# Substitutions in an antibody Fv against the ATP synthase epsilon chain

The target is the ATP synthase epsilon chain from Micrococcales, and the binder is an antibody Fv. All structures and binding effects here are computed by a model, not measured.

Target sequence: MSTLQVELVAADRKVWEGPANQVSARSIDGDLGILPGHQPILAVLVQGEVRIHHDGTVGTAVIDNGFLSVNKDVVTIVAEDVDASKLGA

Starting design: VH: QVQLVQSGAEVKKPGASVKVSCKASGYTFKYYLINWVRQAPRQGLEWMGMILNKIPFIRYAQKFKDRVTMTRDTSTSTVYMELSSLRSEDTAVYYCARQDLKHKYTYPPQYWGQGTLVTVSS VL: DIVMTQTPLSLSVTPGQPASISCRSSESLLNENGDNFLYWYLHKPGQPPQLLIYLASNRASGVPDRFSGSGSGTDFTLKISRVEAEDVGVYYCMQGVEIPYTFGGGTKVEIK

Predicted starting complex, target first:
């Protein structure tokens, strides 16, 4: 059974981490949907929502401009400012 | 205009550490990676790792993971690569190379420092 | 890790003659958008590597049009239509699909 391992990192702290079925975000080249088994990618994200599908729910974070890395089902999302208030629920 | 200037050549004994600096100047994008690549005598190019300029993202090649540490000083636009427990086979020219992250089809490492020769000999 | 294999290991070329260098990857370098994350560098002794070709077929700024790249998936070629003295050095392909980035073993080009 495959899952993603997600870390969401702000400039001053790791804001959230955990397993997920899917991550959605918007890159400068359009929308990204990351599922387990996704090929490696390095992408620049635009200001907007990052949605993390976990435990049958969808958590949302709002980021400024950021960066996304996927490698071997590890998803790292990095931004200077992250509003993760809707992820902790 | 983009320029990467590395610290000077080093001579080290086996078991020592070396710390090479790479200072970036010129026009910059918001996010860029500094890659470290080395070339041993009569050998090809070997990627060692990368560090993002502004936010804590660092990745090391597995071969070097236990011996390499990369750090940054954002106030001086300088990154550092430290390689510990040096062996003779670590004798190489070490390059820093800037990879700009302006769009999804990221440019490869395009702007390279002049290289730093590290010689490990007893 | 993606293994990059270059052939030949060396070329000795008469000035003005063409040269061709092959690079093969152990995995496809195509991304979901159809771009090949394959790059070519020229490394001259005493100088840092110079980017020649990005995304398999695009010349970097300032690179003469005698250099061209082609190929897709796992098989790629760098061609120099007319080799000049300034083209001497070691040519490397590199994959940029995933870290660690990996280079081919290099092809040394010399002038006869």
């Amino acid at each position: 059974m495959s899952t993603l391992q997600v870390e969401l990192v702000a400039a001053d702290r790791k804001v959230w981490e955990g397993p997920a079925n899917q991550v959605s975000a918007r890159s400068i080249d359009g929308d990204l949907g990351i599922l387990p088994g996704h090929q490696p990618i390095l992408a620049v994200l635009v200001q907007g929502e990052v949605r993390i599908h976990h435990d049958g729910t969808v958590g949302t974070a709002v980021i400024d401009n950021g960066f996304l890395s996927v490698n071997k089902d590890v998803v790292t999302i990095v931004a200077e400012d992250v509003d993760a208030s809707k992820l902790g629920a | 205009q983009v320029q990467l200037v590395q610290s000077g050549a080093e001579v080290k004994k086996p078991g020592a550490s070396v710390k090479v600096s790479c200072k970036a100047s010129g026009y910059t994008f918001k996010y860029y990676l500094i890659n470290w690549v080395r070339q041993a005598p009569r050998q090809g190019l070997e990627w060692m790792g990368m560090i993002l300029n502004k936010i804590p993202f660092i990745r090391y090649a597995q071969k070097f993971k236990d011996r390499v540490t990369m750090t940054r000083d954002t106030s001086t636009s300088t990154v550092y690569m430290e390689l510990s427990s040096l062996r003779s086979e670590d004798t190489a020219v070490y390059y820093c190379a800037r990879q700009d992250l302006k769009h999804k089809y990221t440019y490869p490492p395009q702007y390279w420092g002049q290289g730093t020769l590290v010689t490990v000999s007893s | 890790d993606i293994v990059m294999t270059q052939t030949p290991l060396s070329l000795s070329v008469t000035p003005g003659q063409p040269a061709s260098i092959s690079c093969r990857s152990s995995e496809s370098l195509l991304n979901e958008n159809g771009d090949n994350f394959l790059y070519w560098y020229l490394h001259k002794p005493g100088q840092p590597p110079q980017l020649l070709i990005y995304l398999a077929s695009n010349r970097a700024s300032g690179v003469p049009d005698r250099f061209s790249g082609s190929g897709s998936g796992t098989d790629f070629t760098l061609k120099i239509s007319r080799v000049e003295a300034e083209d001497v050095g070691v040519y490397y392909c590199m994959q940029g699909v995933e870290i660690p980035y990996t280079f081919g073993g290099g092809t040394k080009v010399e002038i006869k």

Binder residues carry H: or L: for the heavy or light chain, and target residues have no prefix. Numbering is sequential along each chain.

The starting design lays CDR-H2 across the target's strands. H:Leu52 and H:Phe57 meet Phe67, H:Ile55 covers Val78, Ala79 and Glu80, and H:Arg59 hydrogen-bonds to Thr76. Nearby, H:Tyr31 of CDR-H1 rests on Asn65 and Gly66. CDR-H3 reaches Asp29, Val44 and Phe67, while the light chain lies along His38, Gln39 and Pro40.

## H:Tyr31Arg and H:Lys54Val

H:Tyr31 hydrogen-bonds to the Asn65 backbone, and H:Lys54 in CDR-H2 grazes Glu80. The candidate scores below the starting design. It cannot be placed confidently on the target, so contacts offer no explanation, and neither substitution can be blamed alone.

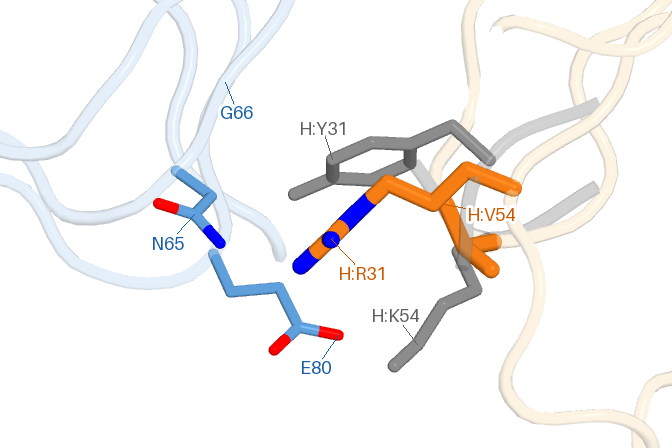
H:Tyr31Arg and H:Lys54Val laid onto the earlier pose, with old side chains gray, new ones orange, and target residues Asn65, Gly66 and Glu80 blue. The close-ups each come from a single predicted structure, whose polar contacts are dashed; the text counts only contacts that most of the models share.

## H:His103Gly

H:His103 in CDR-H3 only brushes Ile28 and Asp29. Removing its ring leaves the result about the same, and the starting design stays. Glycine makes only faint contacts, and H:Phe57 slips off Thr76. The histidine probably contributes little.

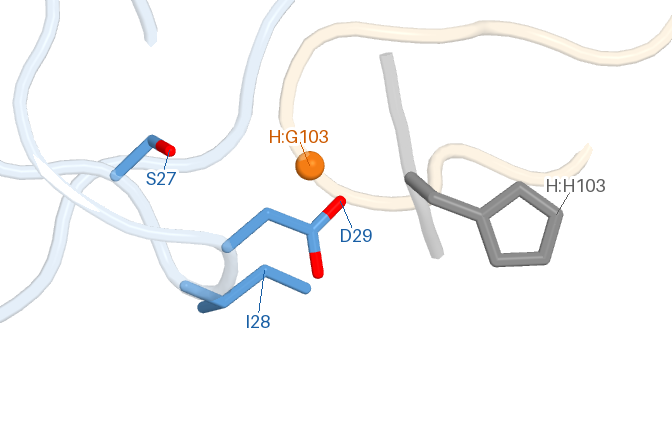
H:His103Gly near Ser27, Ile28 and Asp29, with the old binder laid onto the new pose.

## H:Tyr31Phe and L:Asn31Arg

H:Tyr31 sits against Asn65 and Gly66, while L:Asn31 in CDR-L1 skims Gln39. The pair is computed to be unfavorable, and no reliable pose emerges. Losing the tyrosine's hydroxyl could matter, as could adding a bulky cation to the light chain.

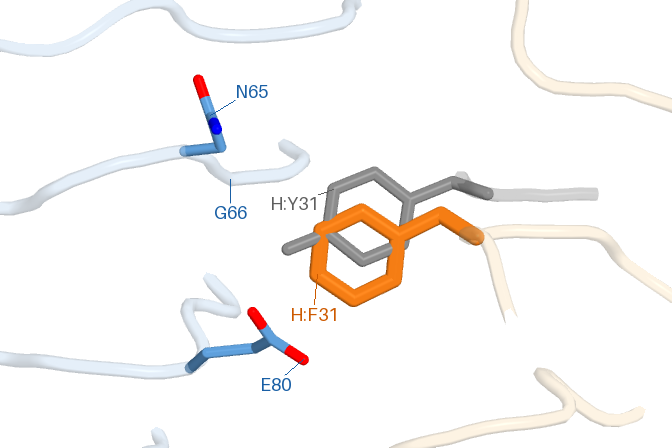
H:Tyr31Phe beside Asn65, Gly66 and Glu80.

## H:Ile55Asp and L:Leu30Thr

H:Ile55 lies over Val78, Ala79 and Glu80, and L:Leu30 in CDR-L1 makes a backbone hydrogen bond to Gln39. This candidate scores far below the start. Its pose is uncertain. A carboxylate would plausibly suit neither the nonpolar patch nor acidic Glu80, though its effect is not isolated.

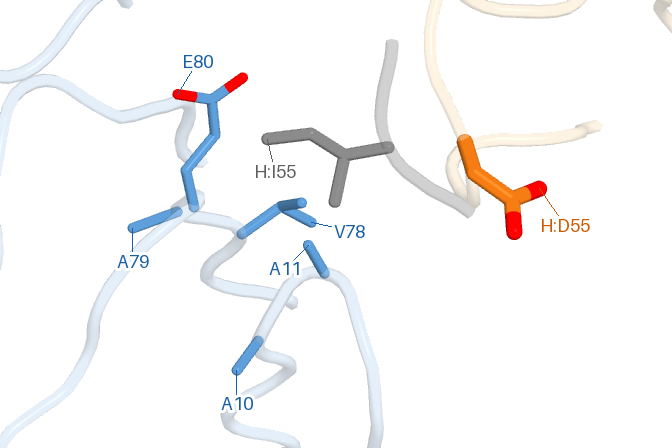
H:Ile55Asp laid onto the earlier pose, with Ala10, Ala11, Val78, Ala79 and Glu80.

## H:Lys30Arg

H:Lys30 in CDR-H1 just reaches Asn65. With arginine, the candidate scores above the start and becomes the best design so far. H:Arg30 packs against Asn65 and forms a salt bridge with Glu80, and H:Tyr31 gains a hydrogen bond to Glu80. The benefit may come through this neighboring tyrosine as much as through the arginine's own contacts.

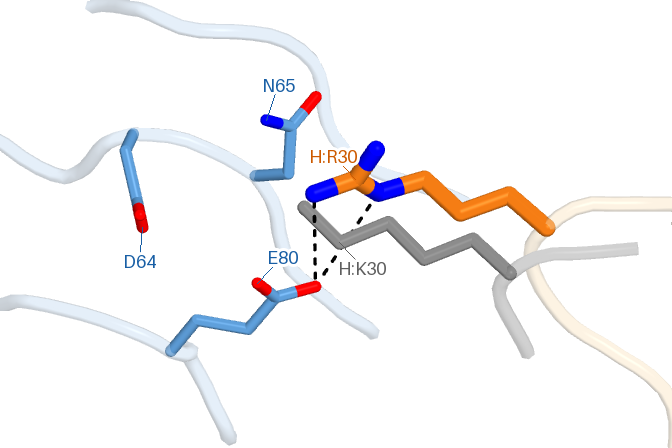
H:Lys30Arg with Asp64, Asn65 and Glu80.

## H:Lys54Gln

H:Lys54 has only glancing contact with Glu80. The substitution is computed to be unfavorable. Glutamine finds no steady partner, H:Arg30 and H:Tyr31 lose their bonds to Glu80, and H:Tyr31 leaves Gly66, although L:Glu98 gains a salt bridge with Lys72. The lysine's charge may help organize the region around Glu80.

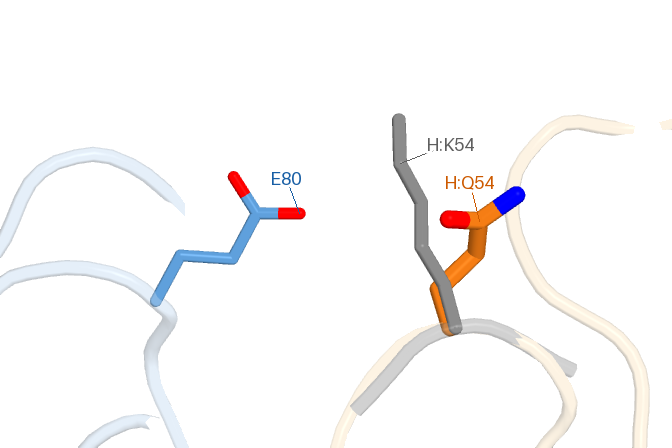
H:Lys54Gln near Glu80.

## H:Tyr31Lys

H:Tyr31 now contacts Val44, Asn65 and Gly66 and hydrogen-bonds to Glu80. Lysine here scores far below the best design so far. There is no dependable pose to inspect, but a flexible, charged chain probably cannot replace a flat ring tipped with a hydroxyl.

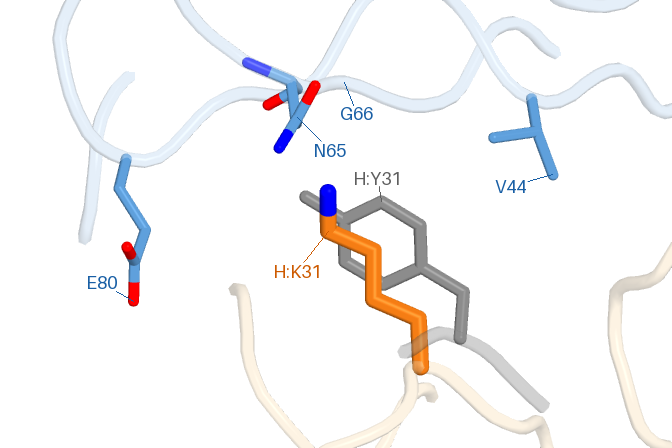
H:Tyr31Lys among Val44, Asn65, Gly66 and Glu80.

## H:Ile55Leu

H:Ile55 now rests on Gly66, Val78 and Glu80. Its isomer is computed to be strongly favorable and is carried forward with H:Arg30. Leucine keeps those contacts and adds Ala79, while H:Leu101 regains Val44. Moving the branch point away from the backbone may improve the fit, though these modest contact changes only partly explain so large a gain.

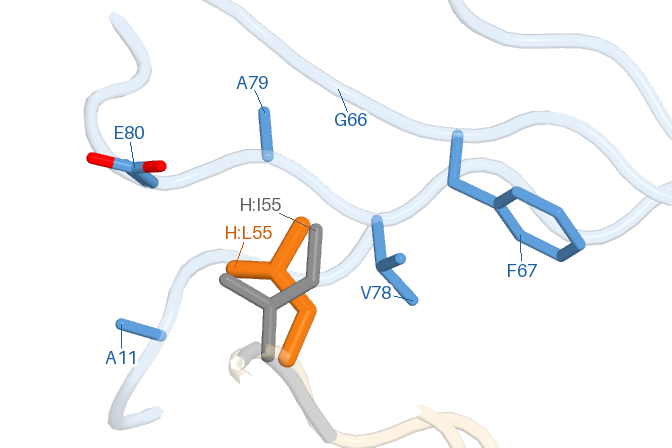
H:Ile55Leu with Ala11, Gly66, Phe67, Val78, Ala79 and Glu80.

## H:Phe57Leu

H:Phe57 spans Phe67, Ser69, Thr76 and Val78. The leucine candidate scores far below the best design so far. It retains only Phe67 and Val78, and H:Tyr31 loses its bond to the Asn65 backbone. This strand surface seems to need the breadth of an aromatic ring.

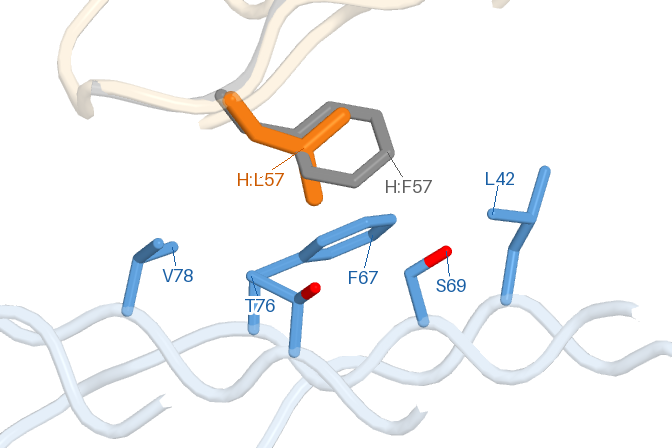
H:Phe57Leu with Leu42, Phe67, Ser69, Thr76 and Val78.

## H:His103Gly and L:Val97Tyr

H:His103 now leans on Ile28, and L:Val97 in CDR-L3 grazes Pro40. Together the substitutions score above the best design so far, and both are kept. L:Tyr97 packs against Pro40, while the glycine only brushes Ile28 and Asp29. Elsewhere, H:Thr106 meets Leu42, L:Ile99 makes a backbone hydrogen bond to Asn71, and H:Leu101 leaves Val44.

Aromatic rings pair well with proline, and the glycine alone was neutral, so tyrosine is the likelier contributor. That comparison, however, comes from an earlier background.

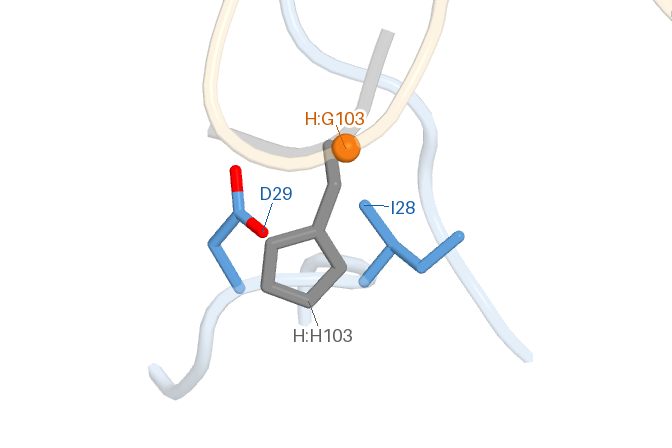
H:His103Gly beside Ile28 and Asp29.

## H:Arg59Tyr

H:Arg59 in CDR-H2 hydrogen-bonds to Thr76. Replacing it is computed to be unfavorable. Tyrosine makes no lasting target contact, although H:Pro56 picks up Asp12 and L:Ile99 packs against Asn71. The rigid ring probably cannot reproduce the arginine's hydrogen-bond geometry.

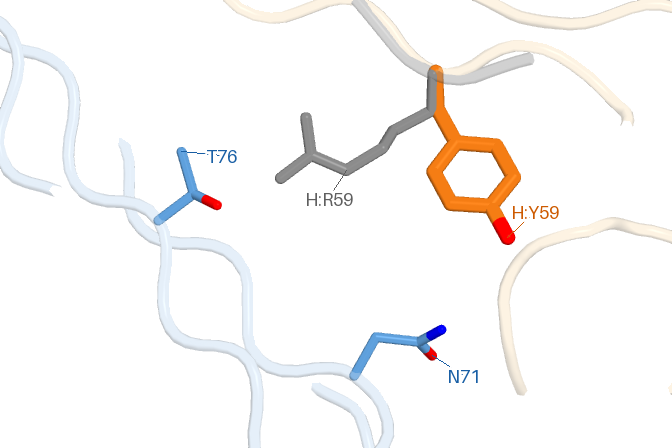
H:Arg59Tyr near Asn71 and Thr76.

## H:Tyr31Leu and H:Leu101Tyr

H:Tyr31 covers Val44, Asn65 and Gly66, bonding to Glu80 and the Asn65 backbone. H:Leu101 in CDR-H3 touches Phe67. The pair scores below the best design so far.

H:Tyr101 contacts Val44 and Phe67, and H:Leu33 also reaches Phe67. However, H:Leu31 merely skims the target, H:Arg30 loses Asn65 and Glu80, and H:Phe57 loses Thr76. The losses around CDR-H1 may outweigh the added packing, but the two effects are not separated.

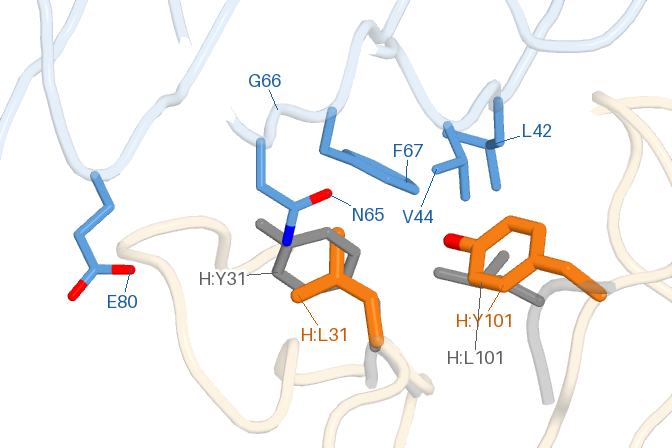
H:Tyr31Leu and H:Leu101Tyr with Leu42, Val44, Asn65, Gly66, Phe67 and Glu80.

## H:Pro56Glu

H:Pro56 in CDR-H2 nestles against Val9, Ala11 and Val78. Glutamate is computed to be unfavorable. It touches the same residues only lightly, and H:Leu55 loses Gly66. A charge likely suits this nonpolar patch poorly, and proline's rigidity may also support the loop.

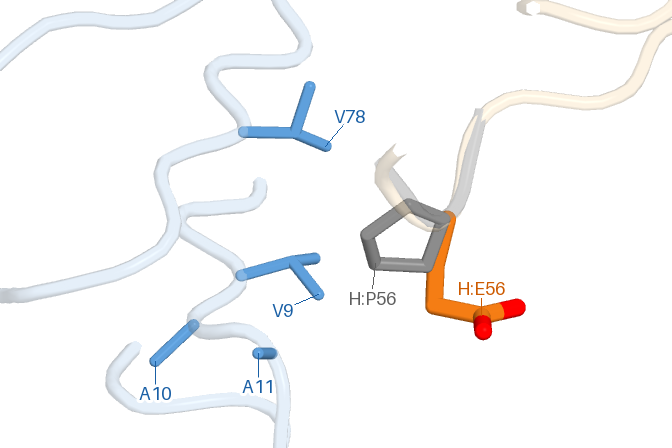
H:Pro56Glu beside Val9, Ala10, Ala11 and Val78.

## H:Phe57Gln and L:Tyr101Leu

H:Phe57 lies across Phe67, Ser69, Thr76 and Val78, whereas L:Tyr101 in CDR-L3 hardly reaches Leu42. This candidate scores far below the best design so far and has no trustworthy pose. Loss of the phenylalanine ring would fit the H:Phe57Leu result, though the light-chain substitution may contribute.

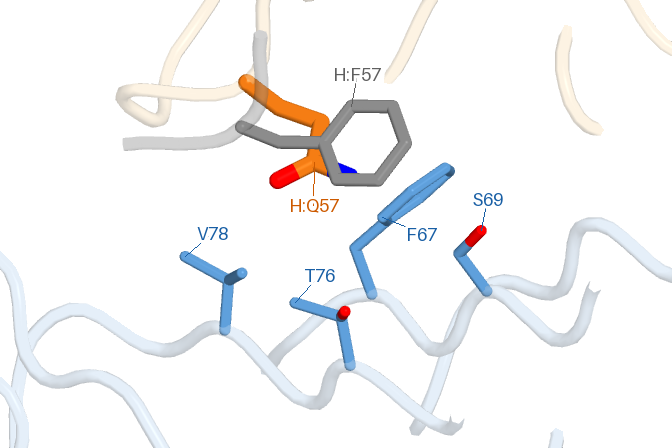
H:Phe57Gln with Phe67, Ser69, Thr76 and Val78.

## H:Lys104Ser and L:Glu32Ser

H:Lys104 in CDR-H3 packs against Asp29, and L:Glu32 in CDR-L1 against Gln39, each making a backbone hydrogen bond. The glutamate also bonds through its side chain. The result is essentially unchanged, and the pair is not adopted. Both serines make backbone and side-chain hydrogen bonds to the same partners, while H:Pro56 loses Val9. Hydrogen bonding seems to matter more here than length or charge.

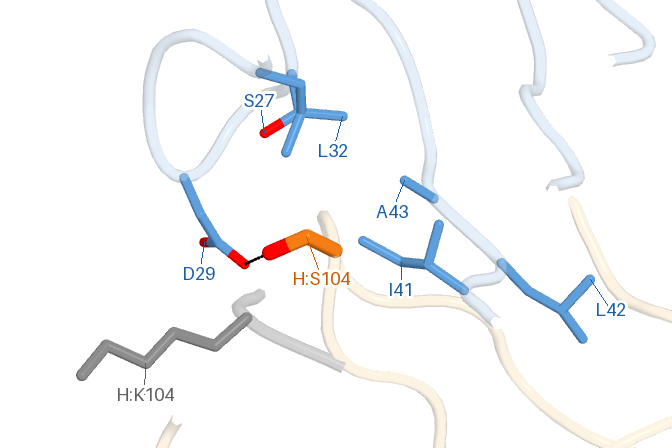
H:Lys104Ser with Ser27, Asp29, Leu32, Ile41, Leu42 and Ala43, the old binder laid onto the new pose.

## H:Arg30His

H:Arg30 contacts Asn65 and forms a salt bridge with Glu80. Histidine scores about level with it, so arginine stays. The new side chain has no stable target contact, which suggests the salt bridge is dispensable. The bond from H:Tyr31 to Glu80 survives and may matter more.

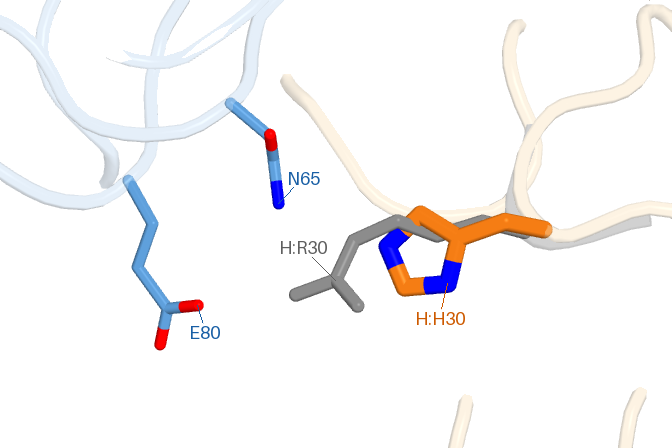
H:Arg30His near Asn65 and Glu80.

## H:Leu55Tyr

H:Leu55 fits against Gly66, Val78, Ala79 and Glu80. The substitution is computed to be strongly unfavorable. Tyrosine gives up Gly66, H:Tyr31 loses its Asn65 packing and Glu80 bond, and H:Phe57 leaves Val78, although H:Pro56 gains Asp12. The larger ring probably displaces its neighbors.

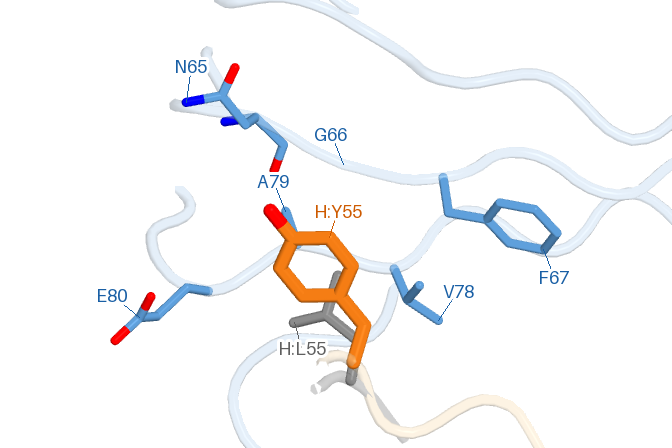
H:Leu55Tyr among Asn65, Gly66, Phe67, Val78, Ala79 and Glu80.

## H:Lys30Arg, H:Ile55Leu, H:His103Gly and L:Val97Tyr together

The best design overall carries these four substitutions. It scores far above the start, and its interface is predicted with confidence.

Final design: VH: QVQLVQSGAEVKKPGASVKVSCKASGYTFRYYLINWVRQAPRQGLEWMGMILNKLPFIRYAQKFKDRVTMTRDTSTSTVYMELSSLRSEDTAVYYCARQDLKGKYTYPPQYWGQGTLVTVSS VL: DIVMTQTPLSLSVTPGQPASISCRSSESLLNENGDNFLYWYLHKPGQPPQLLIYLASNRASGVPDRFSGSGSGTDFTLKISRVEAEDVGVYYCMQGYEIPYTFGGGTKVEIK

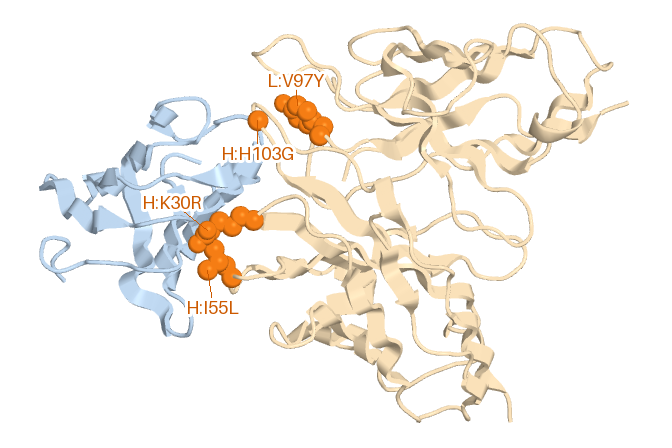
The final complex, with the target pale blue, the binder pale orange and the side chains that differ from the start as orange spheres.

## What this target wants from a binder

The predictions favor a closely fitted, nonpolar CDR-H2 on the strands around Phe67 and Val78. That means leucine at H:55, proline at H:56 and an aromatic phenylalanine at H:57. Shape appears as important as hydrophobicity, since isoleucine or tyrosine at H:55 and leucine at H:57 all fare much worse.

Around this core, they favor tyrosine at H:31 for both packing and hydrogen bonds, lysine at H:54 near Glu80, and arginine at H:59 for Thr76. At H:30, arginine outperforms lysine, and histidine does about as well as arginine. Tyrosine at L:97, against Pro40, is favored in combination with glycine at H:103. The loop contacts at Asp29 and Gln39 are more forgiving, accepting serines together at H:104 and L:32.

The predictions argue against acidic side chains on the nonpolar patch, extra bulk at H:55, and replacing H:Tyr31 or H:Phe57.